Target, the glucitol operon activator protein of Escherichia coli: MVSALITVAVIAWCAQLALGGWQISRFNRAFDTLCQQGRVGVGRSSGRFKPRVVVAIALDDQQRIVDTLFMKGLTVFARPQKIPAITGMHAGDLQPDVIFPHDPLSQNALSLALKLKRG

Starting antibody Fv: VH: QVQLVQSGAEVKKPGASVKVSCKASGYSITYLIIHWVRQAPGQGLEWMGRIFPKLGLTKYAPRLQDRVTMTRDTSTSTVYMELSSLRSEDTAVYYCARLLKYYSERDYWGQGTTVTVSS VL: DVVMTQSPLSLPVTLGQPASISCKSSQSLDYGDLPSDLNWFQQRPGQSPRRLIYEVSNRSSGVPDRFSGSGSGTDFTLKISRVEAEDVGVYYCMQMTQTPFTFGQGTRLEIK

Computed backbone of the complex, before any changes:
Amino acid sequence: MVSALITVAVIAWCAQLALGGWQISRFNRAFDTLCQQGRVGVGRSSGRFKPRVVVAIALDDQQRIVDTLFMKGLTVFARPQKIPAITGMHAGDLQPDVIFPHDPLSQNALSLALKLKRG
Amino acid sequence: QVQLVQSGAEVKKPGASVKVSCKASGYSITYLIIHWVRQAPGQGLEWMGRIFPKLGLTKYAPRLQDRVTMTRDTSTSTVYMELSSLRSEDTAVYYCARLLKYYSERDYWGQGTTVTVSS
Amino acid sequence: DVVMTQSPLSLPVTLGQPASISCKSSQSLDYGDLPSDLNWFQQRPGQSPRRLIYEVSNRSSGVPDRFSGSGSGTDFTLKISRVEAEDVGVYYCMQMTQTPFTFGQGTRLEIK
Repeated sequence: MVSALITVAVIAWCAQLALGGWQISRFNRAFDTLCQQGRVGVGRSSGRFKPRVVVAIALDDQQRIVDTLFMKGLTVFARPQKIPAITGMHAGDLQPDVIFPHDPLSQNALSLALKLKRG
Repeated sequence: QVQLVQSGAEVKKPGASVKVSCKASGYSITYLIIHWVRQAPGQGLEWMGRIFPKLGLTKYAPRLQDRVTMTRDTSTSTVYMELSSLRSEDTAVYYCARLLKYYSERDYWGQGTTVTVSS
Repeated sequence: DVVMTQSPLSLPVTLGQPASISCKSSQSLDYGDLPSDLNWFQQRPGQSPRRLIYEVSNRSSGVPDRFSGSGSGTDFTLKISRVEAEDVGVYYCMQMTQTPFTFGQGTRLEIK
């Protein structure tokens, strides 16, 4: 009985480590692909806490968004996604409340990605 | 370079509807966020709402939301603003505009469309 | 709704002299660490409006450096260091921090 509980806990702990490693690897690959396409601005949600939000955008020399990276989540199951709605858009036209209408954390992350990229 | 060309002046009776068009010249309107702003004779500016044509996402000023509808036709690079149940106080010049939030690129304004509501 | 109140509403100015226009909001336009989305527009007679200042203090492209903006919270100011004849028109502040976006009443700048 006790050994079965310990075995389950060890399996769960190992699974969590493997999923976390996989998540980091997938994020790093997605981010590296983004950086190869242009200048990248990154924003993380600030303020309270969960869930964490990361937004990255890649811009060409004409300030158009050529690729995006979006990750929102509380756990190791969160995975990087694209924001296809804004690809091809001028960065100057972005209004975070239009893109994320009921998600202030994502709005803030996108705003920071735009601001920090500009310097 | 980019121009926003609006439809011509209109005269309407109270209770009718008006539909004003705004077409981007030399650039796809699909990726622009287009605002509508009106100005009554001798008065200030009033924001009516905005549209993001790629997704058809709209936000209207609460004062007008029961009477205003904004639509788009991405194949012709055109957005439309329709105002129903016209009253004499709706007599104004109606502008479409691209208003940038995060970059110093120039805004683009349409030439304005005069709508006159009279009995 | 955020009410934007401008003063003065009429501003006669001698050529070459400075001008200052105040804009006050009914609510703070602060948004965390981000600049307030407070804008200044100019409308010359018979023309469409044009933006002079975005995010409180940044000049739009092609705007002369005699125009400057400042402020925070609820109090914002547009300054023209030396008024020129081409500056005649109506000036509006506009907040784009929250919908509905709202303009001030306008300040008519005239040359004495």

The site spans target residues Ala85 to Pro101, the strand around Arg64, and the C-terminal stretch from Asn108. Numbering is sequential along each chain. Every structure and outcome here is computed, with variants judged by their modelled interfaces and nothing measured in an assay. Each variant is made from the template, the best design so far.

## Variant 1

What does VH K54W+Y103Q do in CDR-H2 and CDR-H3? The starting antibody has no reliable placement, so its contacts are unknown.

Result: The variant ranks worse. It cannot be placed either, leaving no contacts to explain why.

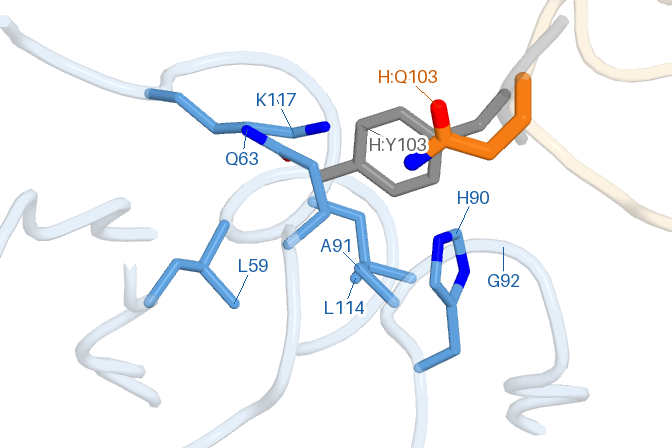
VH Y103Q, with the old side chain gray and the new one orange, near target Gln63, His90 and Gly92 in blue. In every panel, a dashed line is a polar contact in that particular model; the text goes by what most predictions agree on, which may be fewer bonds.

## Variant 2

What about VH L100Q in CDR-H3, where the leucine's partners are likewise unknown?

Result: The ranking is about level, and the template stays. VH Gln100 hydrogen-bonds to target His90 and Asp93 and lies against Gly92. These bonds may only repay the cost of stripping water from the amide.

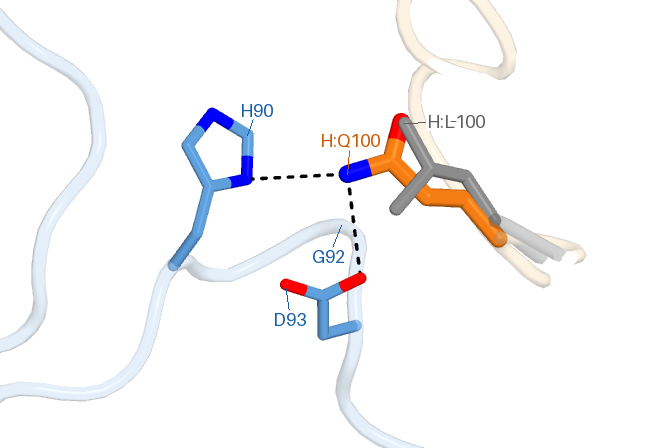
VH L100Q beside target His90, Gly92 and Asp93.

## Variant 3

How does VH Y102F+E105Y fare, removing a hydroxyl and a charge from CDR-H3 positions with no established contacts?

Result: It ranks lower, and its pose is too uncertain to suggest a cause.

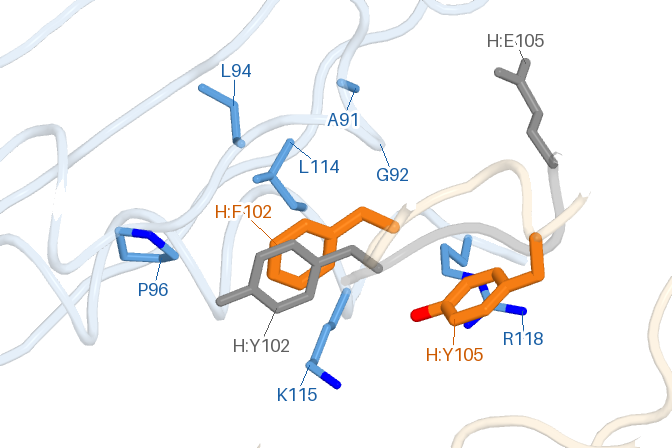
VH Y102F+E105Y with target Gly92, Leu114, Lys115 and Arg118.

## Variant 4

What follows from VH L57A, which shortens a CDR-H2 leucine whose partners are unknown?

Result: This mutation is predicted to improve binding and enters the template. The antibody now has a defined pose, with VH Ala57 just grazing target Val98. Removing obstructive bulk probably matters more than that faint contact.

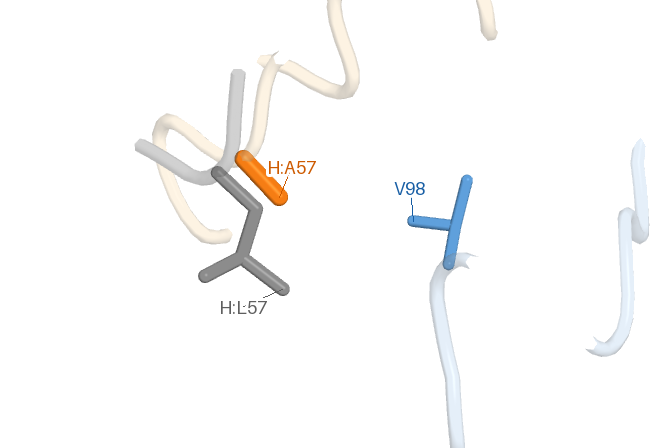
VH L57A next to target Val98.

## Variant 5

What happens with VH F52M+Y102E? VH Phe52 rests on target Met89 and Val98. VH Tyr102 lies against target Leu114, Lys115 and Arg118, with a backbone hydrogen bond to the last.

Result: The pair ranks far worse, and the pose becomes unreliable. One or both rings may supply packing that flexible methionine or charged glutamate cannot replace.

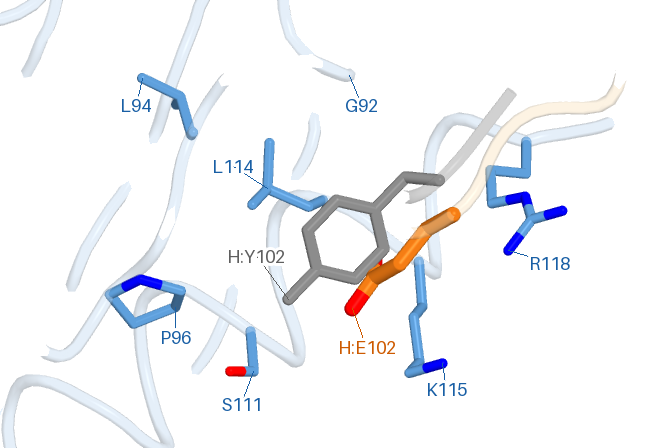
VH Y102E near target Leu114, Lys115 and Arg118.

## Variant 6

How does VH R50F+Y102W compare? In CDR-H2, VH Arg50 hydrogen-bonds to target Gln95, forms a salt bridge with Asp97 and touches Val98. VH Tyr102 meets target Leu114, Lys115 and Arg118.

Result: It ranks about the same and is not kept. VH Phe50 packs against target Gln95 and Val98, while VH Trp102 keeps target Leu114 and Lys115 and makes a backbone hydrogen bond to Lys117. VH Lys59 takes over the salt bridge to target Asp97, perhaps offsetting the lost arginine.

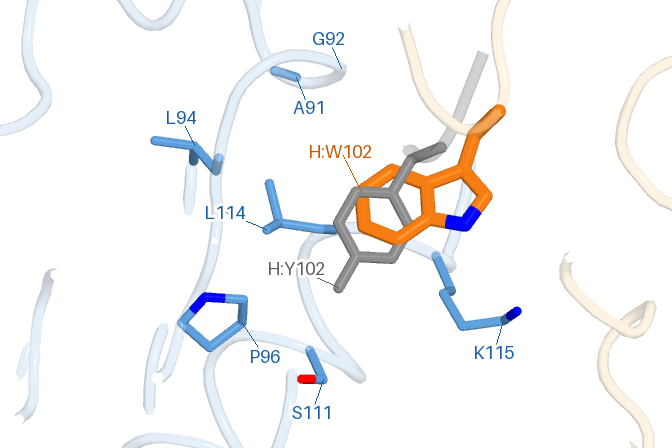
VH Y102W among target Leu94, Pro96, Leu114 and Lys115.

## Variant 7

What comes of VH K59N + VL L34F? VH Lys59, in CDR-H2, has no consistent partner, while VL Leu34, in CDR-L1, touches target Leu112 and Lys115.

Result: Together they are predicted to stabilize the complex, and both are carried forward. VL Phe34 keeps the same partners and VH Asn59 brushes target Val98, although VL Pro35 loses a backbone hydrogen bond to target Lys115. The ring may cover its patch better, but either mutation could be responsible.

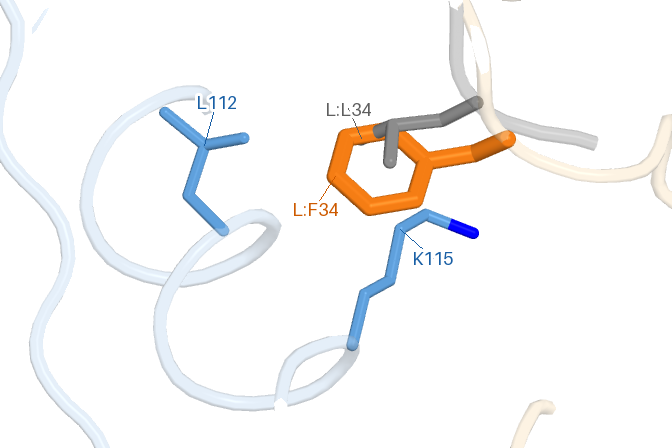
VL L34F beside target Leu112 and Lys115.

## Variant 8

What is the effect of VH H35Y+K101M? VH His35, in CDR-H1, hydrogen-bonds to target Gln95. VH Lys101, in CDR-H3, touches that glutamine and bonds backbone to backbone with target Gly92.

Result: The combination is predicted to impair binding. Both new residues keep those contacts, but VH Tyr102 trades target Lys115 for Lys117, and VH Tyr103 leaves target Gly92 and Arg118. A shift in CDR-H3 may outweigh hydrogen bonds gained elsewhere.

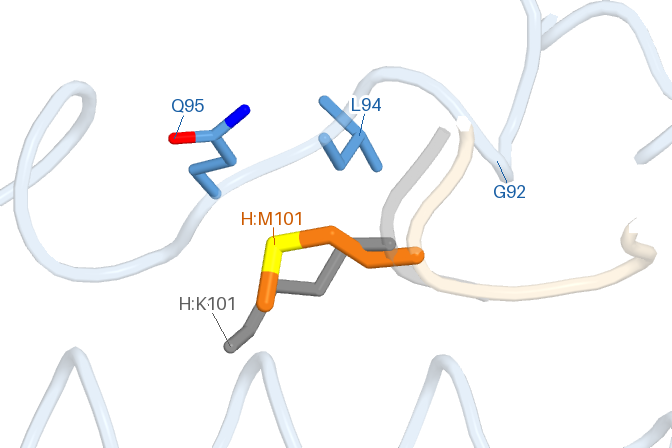
VH K101M with target Gly92, Leu94 and Gln95.

## Variant 9

Where does VH Y31L+R50Y rank? VH Tyr31, in CDR-H1, touches target Met89, and VH Arg50 engages target Gln95, Asp97 and Val98.

Result: It ranks far higher and becomes the template. VH Leu31 covers target Gly88 and Met89. VH Tyr50 packs along target Gln95, Asp97 and Val98, replacing the salt bridge with a hydrogen bond to Asp97. VH Ile33, Phe52 and Ala57 also gain packing, suggesting a closer overall fit, though neither mutation is tested alone.

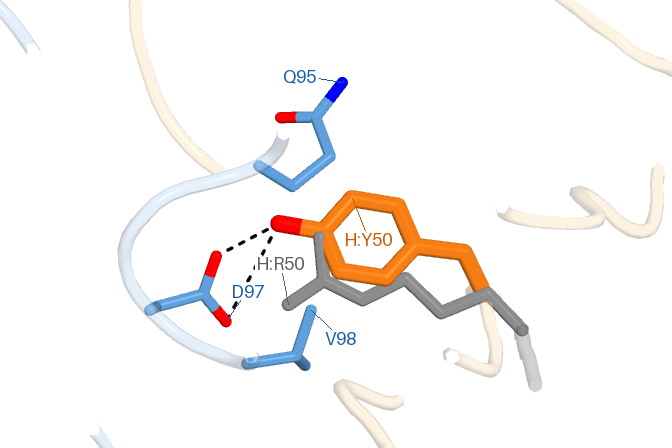
VH R50Y against target Gln95, Asp97 and Val98.

## Variant 10

What does VH L32F+H35S do in CDR-H1? VH Leu32 only skims target Met89 and Asp93, and VH His35 now hardly reaches target Gln95.

Result: The variant ranks far lower and has no dependable pose. Such light contacts do not explain the drop, but these residues may support the antibody's own loops.

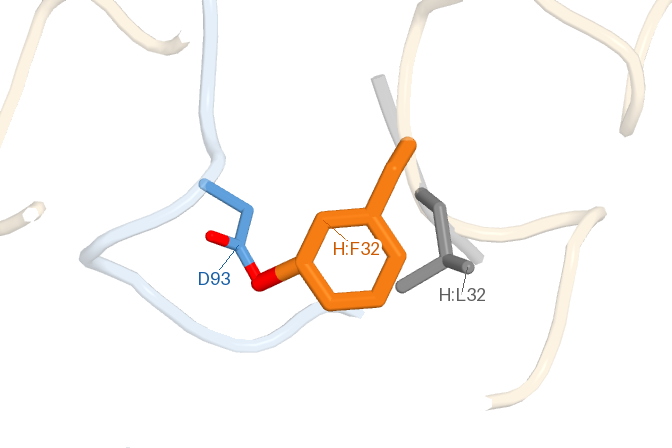
VH L32F near target Asp93.

## Variant 11

What if VH Y27E puts an acid in CDR-H1, where the tyrosine hydrogen-bonds to target Arg64?

Result: Predicted binding is essentially unchanged, so tyrosine stays. VH Glu27 forms a salt bridge with target Arg64, apparently exchanging one polar contact for another of similar value.

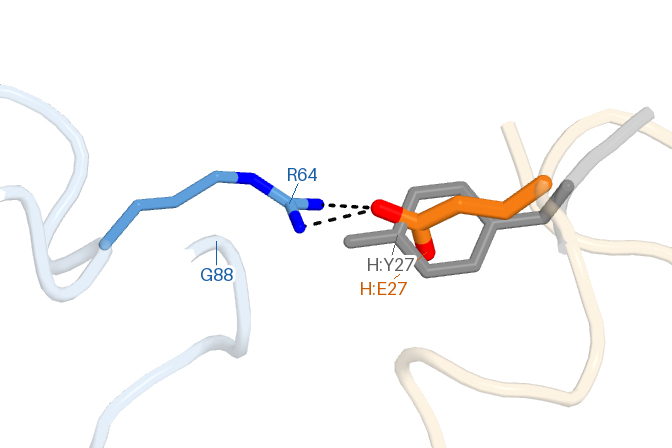
VH Y27E with target Arg64 and Gly88.

## Variant 12

How does the charge reversal VH K54D play out, where the lysine leans on target Ala85?

Result: It is predicted to destabilize the complex greatly, and placement becomes uncertain. Short, negative aspartate probably cannot reproduce the packing of lysine's long chain and may sit poorly near backbone carbonyls.

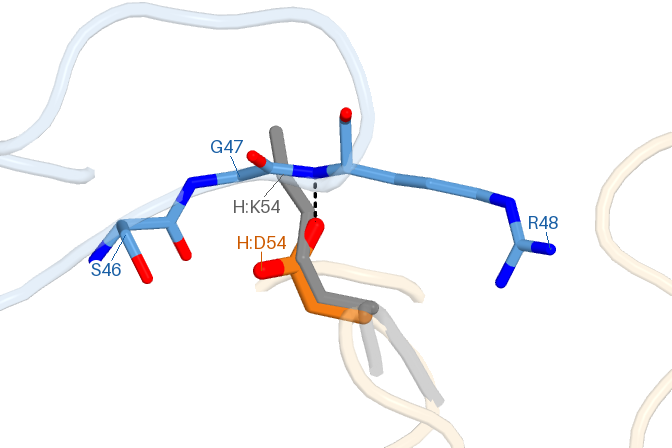
VH K54D, with the old binder overlaid on the new pose, near target Ser46, Gly47 and Arg48.

## Variant 13

What about VH L31N+Y50R? VH Leu31 covers target Gly88 and Met89, while VH Tyr50 spans target Gln95, Asp97 and Val98.

Result: This pair ranks worse. VH Arg50 regains its salt bridge to target Asp97, but VH Asn31 touches only target Met89, and VH Ile33 and Phe52 lose target Leu94 and Ala85, respectively. Added polar bonds seem not to compensate for lost packing.

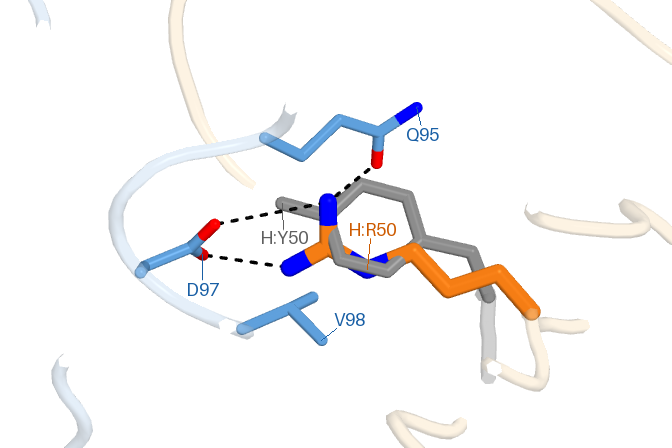
VH Y50R beside target Gln95, Asp97 and Val98.

## Variant 14

What happens when VH Y50R+N59K restores two starting residues? VH Tyr50 and Asn59 both hydrogen-bond to target Asp97 in the template.

Result: The reversion is predicted to impair binding. VH Arg50 forms a salt bridge with target Asp97, which VH Lys59 merely touches. VH position 50 loses target Val98, and VL Phe101 loses target Gln95. The neutral pair may fit here better than two neighbouring positive charges.

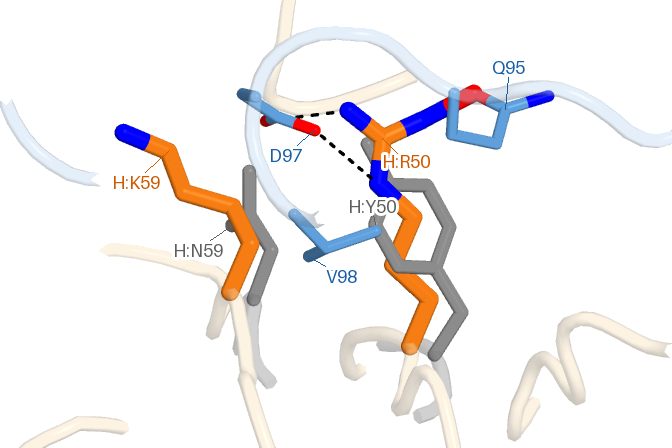
VH Y50R+N59K around target Gln95, Asp97 and Val98.

## What does this target want?

The best design is variant 9, carrying VH Y31L+R50Y+L57A+K59N and VL L34F. It ranks far better than the start, with a moderately confident predicted interface.

Its sequence: VH: QVQLVQSGAEVKKPGASVKVSCKASGYSITLLIIHWVRQAPGQGLEWMGYIFPKLGATNYAPRLQDRVTMTRDTSTSTVYMELSSLRSEDTAVYYCARLLKYYSERDYWGQGTTVTVSS VL: DVVMTQSPLSLPVTLGQPASISCKSSQSLDYGDFPSDLNWFQQRPGQSPRRLIYEVSNRSSGVPDRFSGSGSGTDFTLKISRVEAEDVGVYYCMQMTQTPFTFGQGTRLEIK

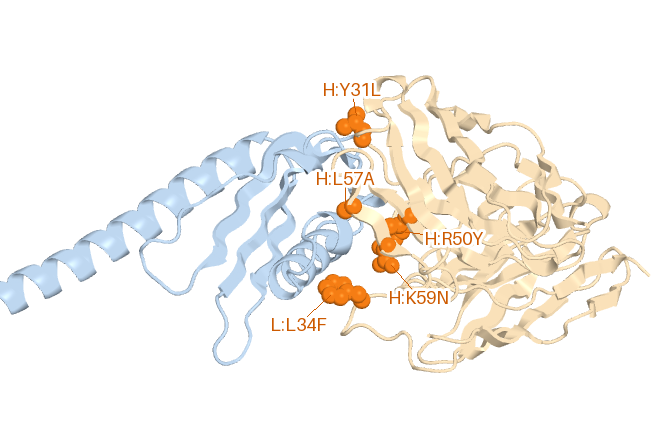
The final complex, with the target pale blue, the binder pale orange and side chains that differ from the start as orange spheres.

The predictions favor nonpolar packing over target Met89 and Val98, supplied by VH Leu31, Ile33 and Phe52, with a small residue at VH 57. At target Asp97 they favor the neutral hydrogen-bond donors VH Tyr50 and Asn59. Among the retained mutations, only VH L57A shows its benefit alone.

In the model, aromatic VH Tyr102 and Tyr103 and VL Tyr31 and Phe34 cover the region around target Lys115 and Arg118. The VH Lys101 backbone bonds to target Gly92, while VH Arg98 and VL Glu55 pair with target Asp93 and Arg118, respectively.

The predictions argue against aspartate at VH 54 and, on evidence from paired mutations, against returning to VH Arg50, removing the rings at VH 52 and 102, or resizing VH 32 and 35. A salt bridge alone brings no assured gain, and close packing appears to count for more.